Tuning an antibody Fv against RNA polymerase subunit Rpo5

Target, DNA-directed RNA polymerase subunit Rpo5: MKRFAVQDHELVPEHILLTPEEAQQVLMQYGVEARHLPKIHVTDPVAKEIGAKVGDIIKIKRKSPTAKESIFYRLVID

Starting antibody Fv: VH: QITLKESGPTLVKPTQTLTLTCTFSGFSLSSSYWVASWIRQPPGKALEWLALIDSSDIKYNNPSLKSRLTVTKDTSKNQVVLTMTNMDPVDTATYYCARSYDYGKLEYWGQGTLVTVSS VL: DIQMTQSPSSLSTSVGDRVTITCRASQGINDALAWYQQKPGKAPKLLIYEADTLASGVASRFSGSGSGTDFTFTISSLQPEDVATYFCQQYFFAISTFGQGTKLEIK

Structure prediction before any mutation:
Amino acid sequence: MKRFAVQDHELVPEHILLTPEEAQQVLMQYGVEARHLPKIHVTDPVAKEIGAKVGDIIKIKRKSPTAKESIFYRLVID
Amino acid sequence: QITLKESGPTLVKPTQTLTLTCTFSGFSLSSSYWVASWIRQPPGKALEWLALIDSSDIKYNNPSLKSRLTVTKDTSKNQVVLTMTNMDPVDTATYYCARSYDYGKLEYWGQGTLVTVSS
Amino acid sequence: DIQMTQSPSSLSTSVGDRVTITCRASQGINDALAWYQQKPGKAPKLLIYEADTLASGVASRFSGSGSGTDFTFTISSLQPEDVATYFCQQYFFAISTFGQGTKLEIK
């Protein structure tokens, strides 16, 4: 029961703080400015846990039930 | 079982403000990591994404309608509210709310509510 | 603003046929692409997300592929209940967009 309840609650995906160089590469790869990314507050518990600062870009890895891994990005804001 | 239900007026006059409420059941808006979205569909036409609000109160509006849209949440009532100003007959559509864990993967939809804008 | 161009706009084919619908993003969206089925008078239903992942409870005849800008949705063998309008949607960026839809009919 508890294993299925955890599965039903969607696990918090892995959050990786990018270096400035990595962040720039991501923005160049997608041809976008940081402001076009979805956002996360610097006060978010996960952002605090990984030591993110305003202006940082967080890489998010989400693993589906079928073991596919998908990559998303967030801009840290105040 | 998560369900969503849109409620609000079905008939609105031009220039009036539309207020629609999405009520969540089987899921609490006090929890983390949810996104609520509003989508509309004119009769016989394509889906149009309108706005979203997430569990952290981050909001986005469709830029073509940006100044007309306001989205808010009331976690105590388990509701998300869409306000759209200066309604026009071209805004006649079925309005849906939807819920996802992430921005745009819309797993749960309300049944929709048709809003007709006419004199 | 990301434009999603869906092709074709409508399609009429026979039960048992393979159906292919395409969606092209105006710029790269990685695999952040979903496919929805909508029957008349109903809300859209999520079929596929992250370009190729089948949503829970969705029949295995539905599939998706692609990454970047070019995406394909396939029904391997069309069934009568698959008559619907199909939409793609990108959700890589903060502002999400839908394709214009493909109406699928049976001859």

Antibody residues are marked HC (heavy chain) or LC (light chain), and unmarked residues belong to the target. Numbering is sequential along each chain and follows no antibody scheme. The site includes helix residues Y30, H36 and H41's neighbor P45, loop residues P38 and D44, and strands bearing H41 itself, the basic K39, R62, K68 and R74, and the aromatic F72 and Y73. All structures and binding effects described here are computed, and none has been measured.

What do LC G28Y in CDR-L1 and LC T53L in CDR-L2 do to the starting design? Predicted binding is weaker. LC G28 only grazes Y30, as LC T53 does S64. Larger side chains may fit poorly there, but the variant cannot be placed reliably enough to tell. The starting sequence remains the working design, the base for the next round.

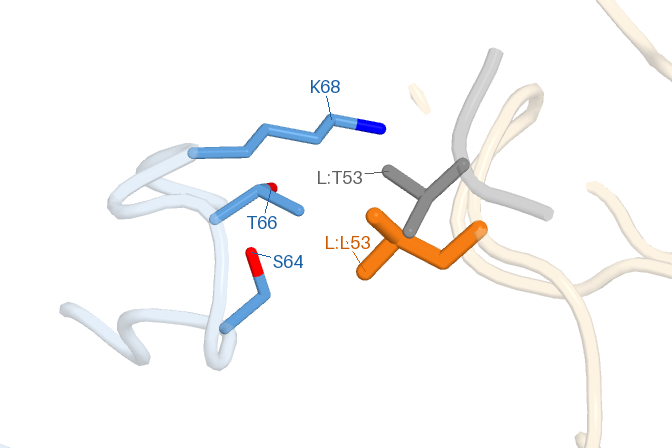
LC T53L is shown near S64, T66 and K68, with the old side chain gray, the new one orange and target residues blue. Only one of the repeated predictions is pictured each time, with dashes for its possible hydrogen bonds; a bond that most other predictions lack is treated as absent in the text.

How does HC I58L in CDR-H2 fare alongside LC D52T in CDR-L2? The pair is predicted to impair binding and is dropped. HC I58 rests against K39, I40 and H41, while LC D52 forms a salt bridge with K68. Threonine cannot supply that charge and leucine branches differently, so either could be responsible; the new contacts are uncertain.

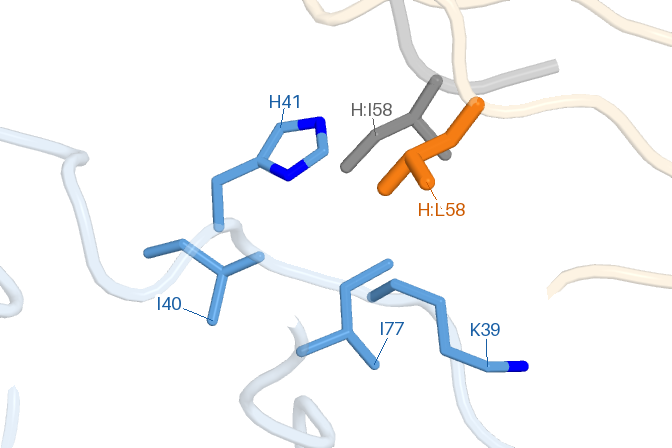
HC I58L is shown with K39, I40, H41 and I77.

What follows from HC S56T, HC I58L and HC Y60F in CDR-H2, plus HC D102S in CDR-H3? Predicted binding is far weaker, and the set is discarded. In the working design, the HC S56 backbone hydrogen-bonds to H41, HC Y60 bonds to the K39 backbone, and HC D102 pairs with R62 and R74. Losing the tyrosine hydroxyl and the negative charge plausibly hurts, though no dependable model shows it.

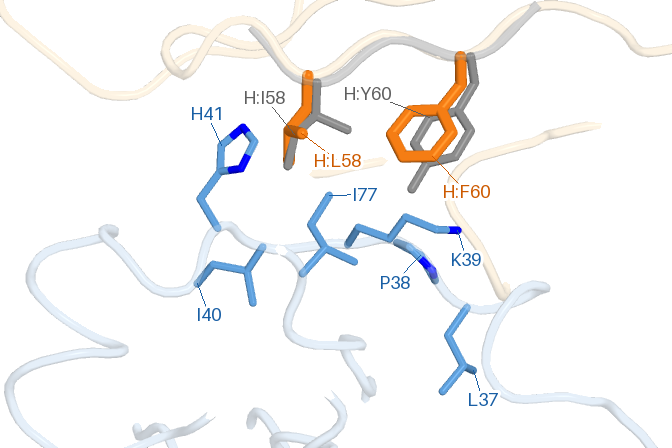
HC I58L and HC Y60F are laid onto the earlier design's pose near K39, I40 and H41.

What happens with LC N30K alone, in CDR-L1? It is predicted to impair binding severely and is rejected. The asparagine lies against Y30 and hydrogen-bonds to the I71 backbone. Lysine's placement is unresolved, but a long, positive side chain is probably a poor substitute for a compact amide beside this basic surface.

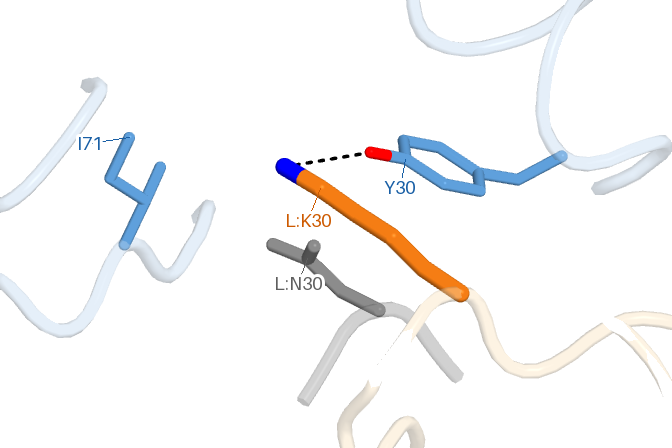
LC N30K is shown with Y30 and I71.

How does HC D54N in CDR-H2 affect the design? Predicted binding is stronger, and the mutation enters the working design. Neither residue touches the target consistently, and elsewhere HC D102 stops packing against R62. These contacts do not explain the gain from replacing an acid with its neutral amide.

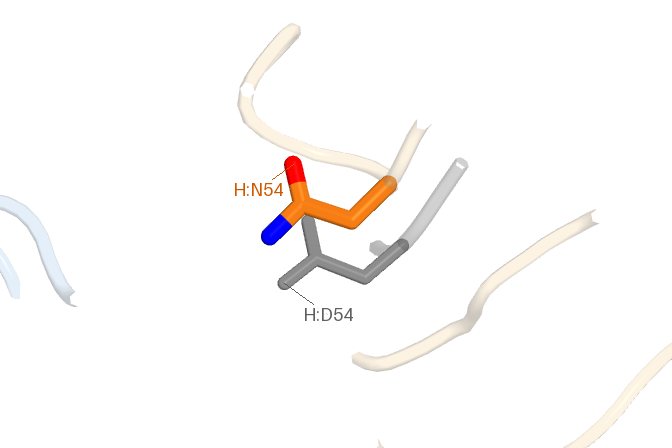
HC D54N is shown with no target residue close enough to draw.

What comes of LC A55Q in CDR-L2 with LC A94G in CDR-L3? Together they are predicted to improve binding, and both are kept. LC position 55 makes no lasting contact before or after. LC A94 sits against P38, whereas the glycine makes a backbone-to-backbone hydrogen bond with H36. Alanine also makes that bond in the starting design, so the source of the gain is unclear.

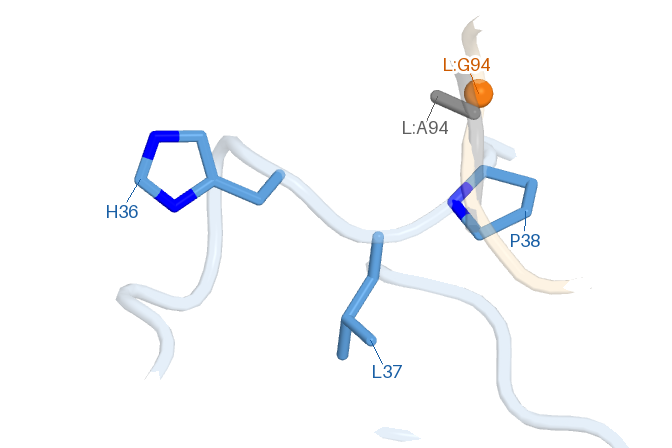
LC A94G is shown with H36, L37 and P38.

What if HC Y33F in CDR-H1 joins HC I58L, LC A51G in CDR-L2 and LC F92R in CDR-L3? Predicted binding becomes much weaker, so none is retained. HC Y33 skims D44 and its neighbors, LC A51 skims K68, and HC I58 covers K39 through H41 and I77. LC F92 nestles among Y30, F72 and Y73. Arginine may suit that aromatic patch badly, but the variant yields no trustworthy structure and no mutation is isolated.

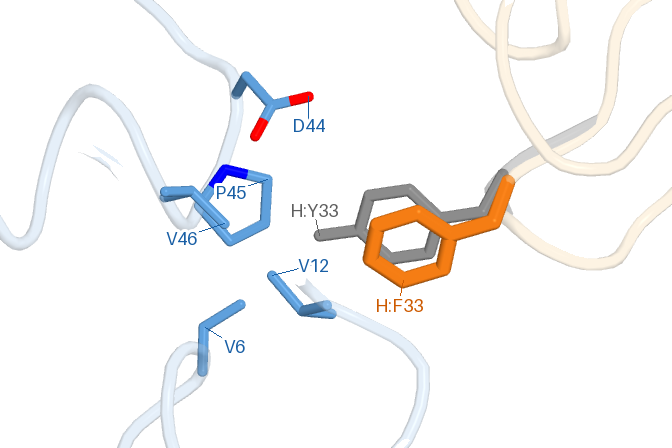
HC Y33F is laid onto the earlier design's pose near V6, D44, P45 and V46.

How does a round combining HC S56K, HC I58Y, HC K105P in CDR-H3 and the reversal LC G94A turn out? Predicted binding is stronger, and all four are carried forward. HC K56 leans on H41 in place of serine's backbone hydrogen bond. HC Y58 keeps the packing with K39 and I77, gives up I40 and H41, and hydrogen-bonds to K39, a lysine that can accommodate both a ring and a hydroxyl. HC position 105 still lacks steady contact, and LC A94 keeps the H36 bond.

The antibody also shifts: HC D102 gains a backbone hydrogen bond to R74, while HC Y60 loses bonds to L37 and K39, and HC Y103 loses one to K39. No single mutation can take the credit.

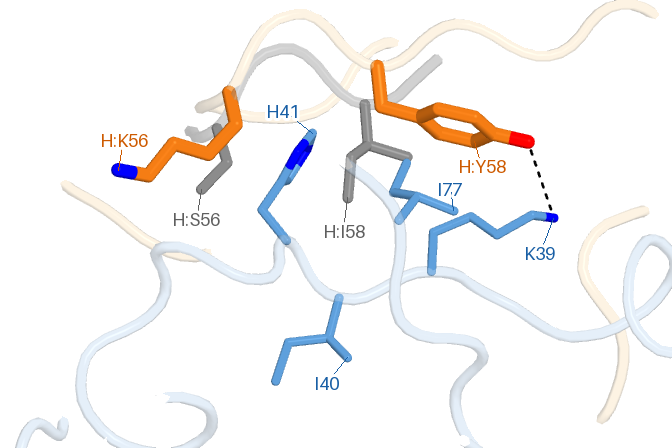
HC I58Y and HC S56K are shown with K39, I40, H41 and I77.

What is the effect of LC F92W? It is predicted to impair binding greatly, so phenylalanine stays. Tryptophan still meets Y30, F72 and Y73 and also reaches I71, but the antibody moves. Despite new contacts with H36, K39 and H41, both LC Q27 and LC N30 lose their hydrogen bonds to Y30. The larger ring may fit only at its neighbors' expense.

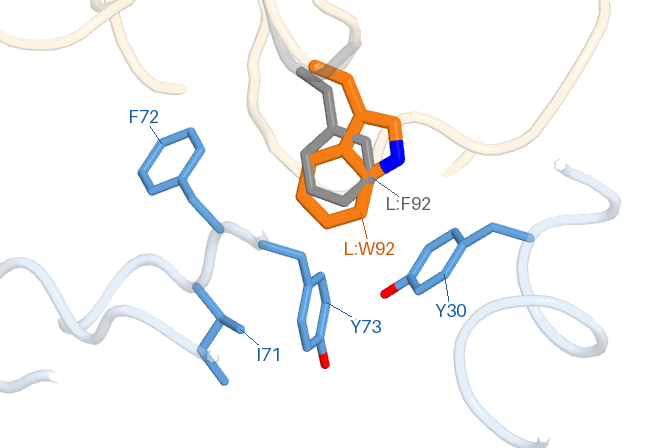
LC F92W is shown with Y30, I71, F72 and Y73.

What does the reversal HC K56S do? Predicted binding is essentially unchanged, and the working design keeps lysine. Both residues lie against H41, with serine adding a backbone hydrogen bond. HC Y103 regains its bond to K39 as HC D102 loses its backbone bond to R74. Lysine therefore probably contributes little to the earlier gain.

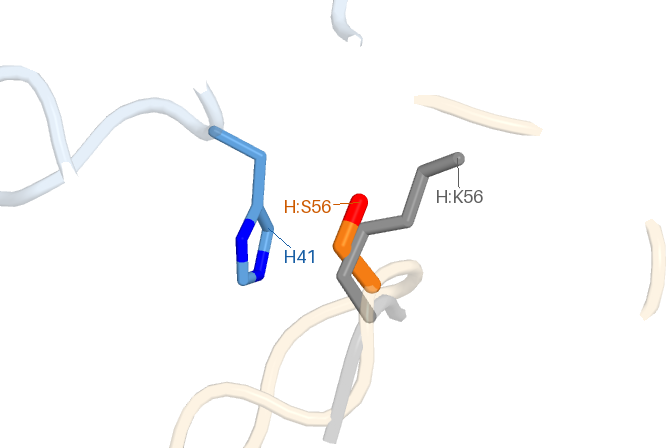
HC K56S is shown with H41.

How does the design respond to LC F92S? Far weaker predicted binding rules it out. No convincing bound arrangement emerges, but a small polar serine presumably cannot cover Y30, F72 and Y73 as phenylalanine does. Taken with the tryptophan result, this suggests a narrow preference for size and shape.

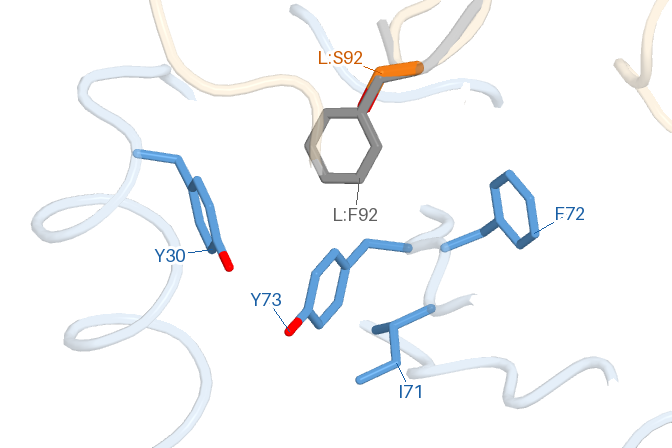
LC F92S is shown with Y30, I71, F72 and Y73.

What results from HC Y33S and HC D102G together with LC Y91D and LC F92L in CDR-L3? The combination is predicted to impair binding sharply and is set aside. It removes the HC Y33 ring from D44, the HC D102 charge from R62 and R74, and two LC rings from F72. The replacements cannot be positioned with confidence, and the cost cannot be divided among them.

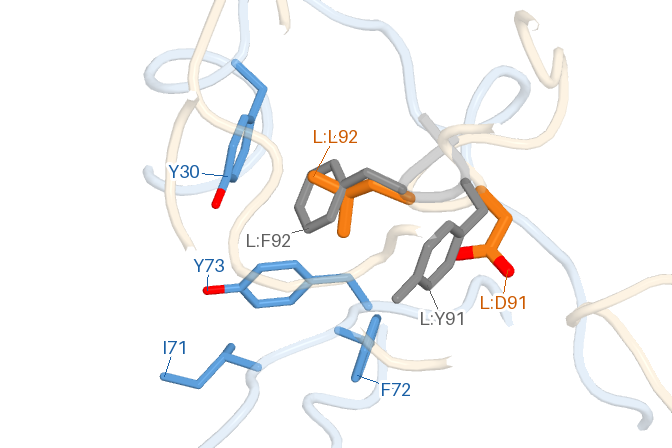
LC F92L and LC Y91D are shown with Y30, I71, F72 and Y73.

Where does HC N54S lead? Predicted binding is much weaker, so asparagine remains. It only brushes H41, and serine has no steady contact. The antibody shifts, however: HC Y60 takes over hydrogen bonding to K39 from HC Y58, which now meets H41, and HC D102 loses its backbone bond to R74. Since asparagine outperforms both aspartate and serine, it may act indirectly by shaping CDR-H2.

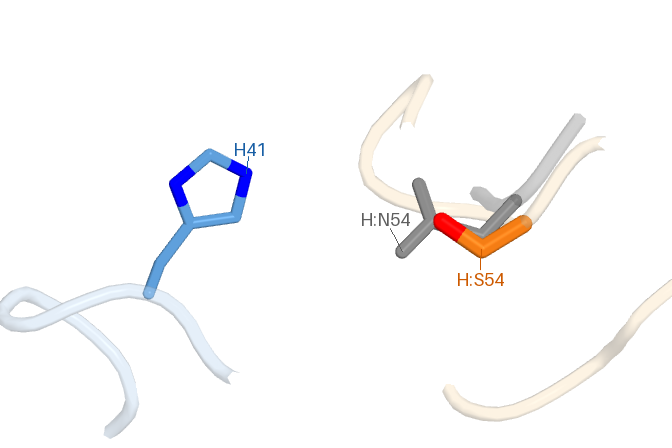
HC N54S is shown with H41.

What about HC D102T on its own? This mutation is predicted to impair binding heavily and is not kept. Aspartate forms salt bridges with R62 and R74, plus the backbone bond to R74, while threonine scarcely reaches R74. The two arginines appear to need a negatively charged partner.

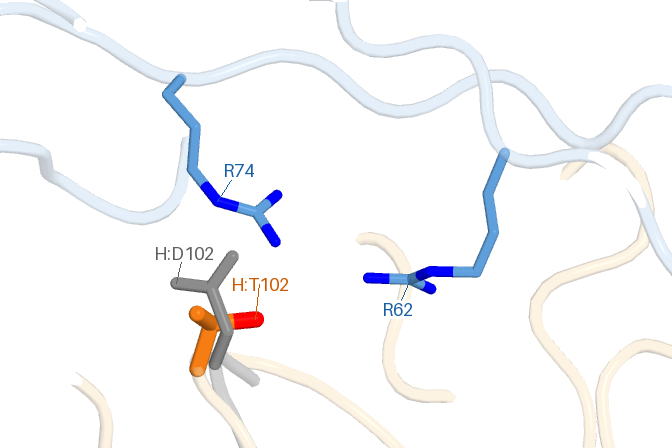
HC D102T is shown with R62 and R74.

How does LC Q27Y in CDR-L1 perform? Predicted binding is far weaker, and glutamine stays. Its hydrogen bond to the Y30 backbone gives way to a glancing contact, perhaps because a rigid ring cannot reach as the flexible amide does. New contacts from HC Y101 and HC E107 to H9 do not appear to compensate.

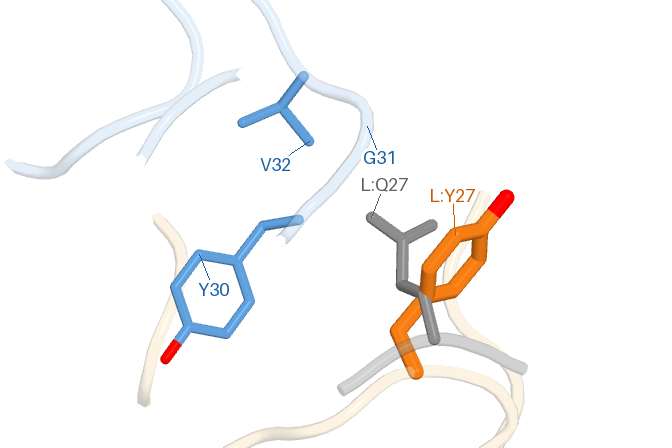
LC Q27Y is shown with Y30, G31 and V32.

What happens when HC Y101F in CDR-H3 accompanies LC N30L, LC D31W and LC Y91F? The set is predicted to impair binding markedly and is dropped. Beforehand, HC Y101 has no steady contact and LC Y91 rests on F72. In CDR-L1, LC N30 hydrogen-bonds to Y30 and I71, and LC D31 bonds to S70 and pairs with K68. Hydrophobic replacements probably disrupt this polar network, though their arrangement is unknown.

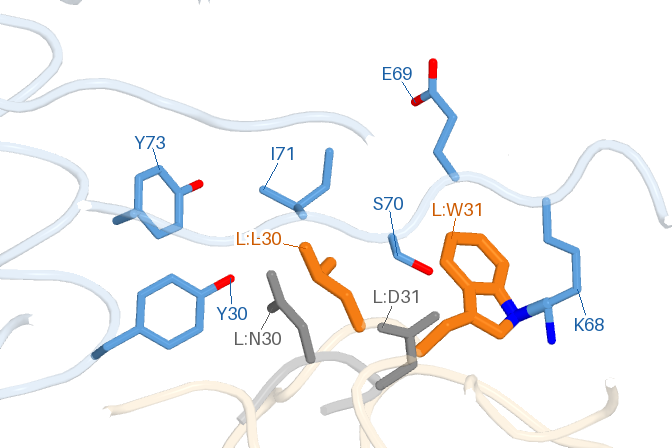
LC D31W and LC N30L are shown with Y30, K68, S70 and I71.

What does HC Y33S do by itself? Predicted binding is weaker, so tyrosine is retained. Tyrosine lies against D44 and hydrogen-bonds to it, whereas serine, probably too short, makes no lasting contact. Elsewhere, HC Y103 gains a bond to the K39 backbone and HC D102 loses its backbone bond to R74.

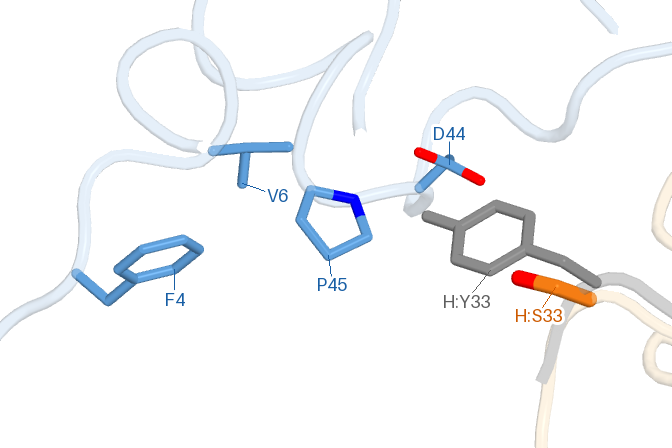
HC Y33S is shown with F4, V6, D44 and P45.

The best design overall carries HC D54N, HC S56K, HC I58Y, HC K105P and LC A55Q. Its predicted binding is far stronger than that of the starting design, and its interface is modelled with moderate confidence.

Final design: VH: QITLKESGPTLVKPTQTLTLTCTFSGFSLSSSYWVASWIRQPPGKALEWLALINSKDYKYNNPSLKSRLTVTKDTSKNQVVLTMTNMDPVDTATYYCARSYDYGPLEYWGQGTLVTVSS VL: DIQMTQSPSSLSTSVGDRVTITCRASQGINDALAWYQQKPGKAPKLLIYEADTLQSGVASRFSGSGSGTDFTFTISSLQPEDVATYFCQQYFFAISTFGQGTKLEIK

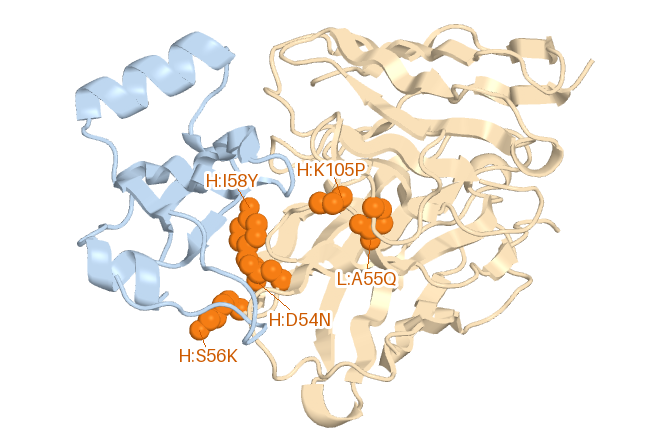
The whole final complex is shown with the target pale blue, the binder pale orange and side chains that differ from the start as orange spheres.

The predictions favor a binder that meets this target's basic residues with acids and its aromatic patch with closely fitting rings. Single mutations support aspartate at HC 102 for R62 and R74, phenylalanine at LC 92 for Y30, F72 and Y73, the amides LC Q27 and LC N30 around Y30, and tyrosine at HC 33 for D44. Asparagine is also favored at HC 54, despite little direct contact. Evidence for the acids LC D31 and LC D52 beside K68, the ring of LC Y91 on F72 and HC Y58 at K39 comes only from contacts and combined mutations. HC 56 accepts lysine or serine.

The predictions disfavor neutralizing HC D102, putting tryptophan or serine at LC 92, shortening HC Y33 or HC N54 to serine, and replacing the CDR-L1 amides with bulky or positive side chains.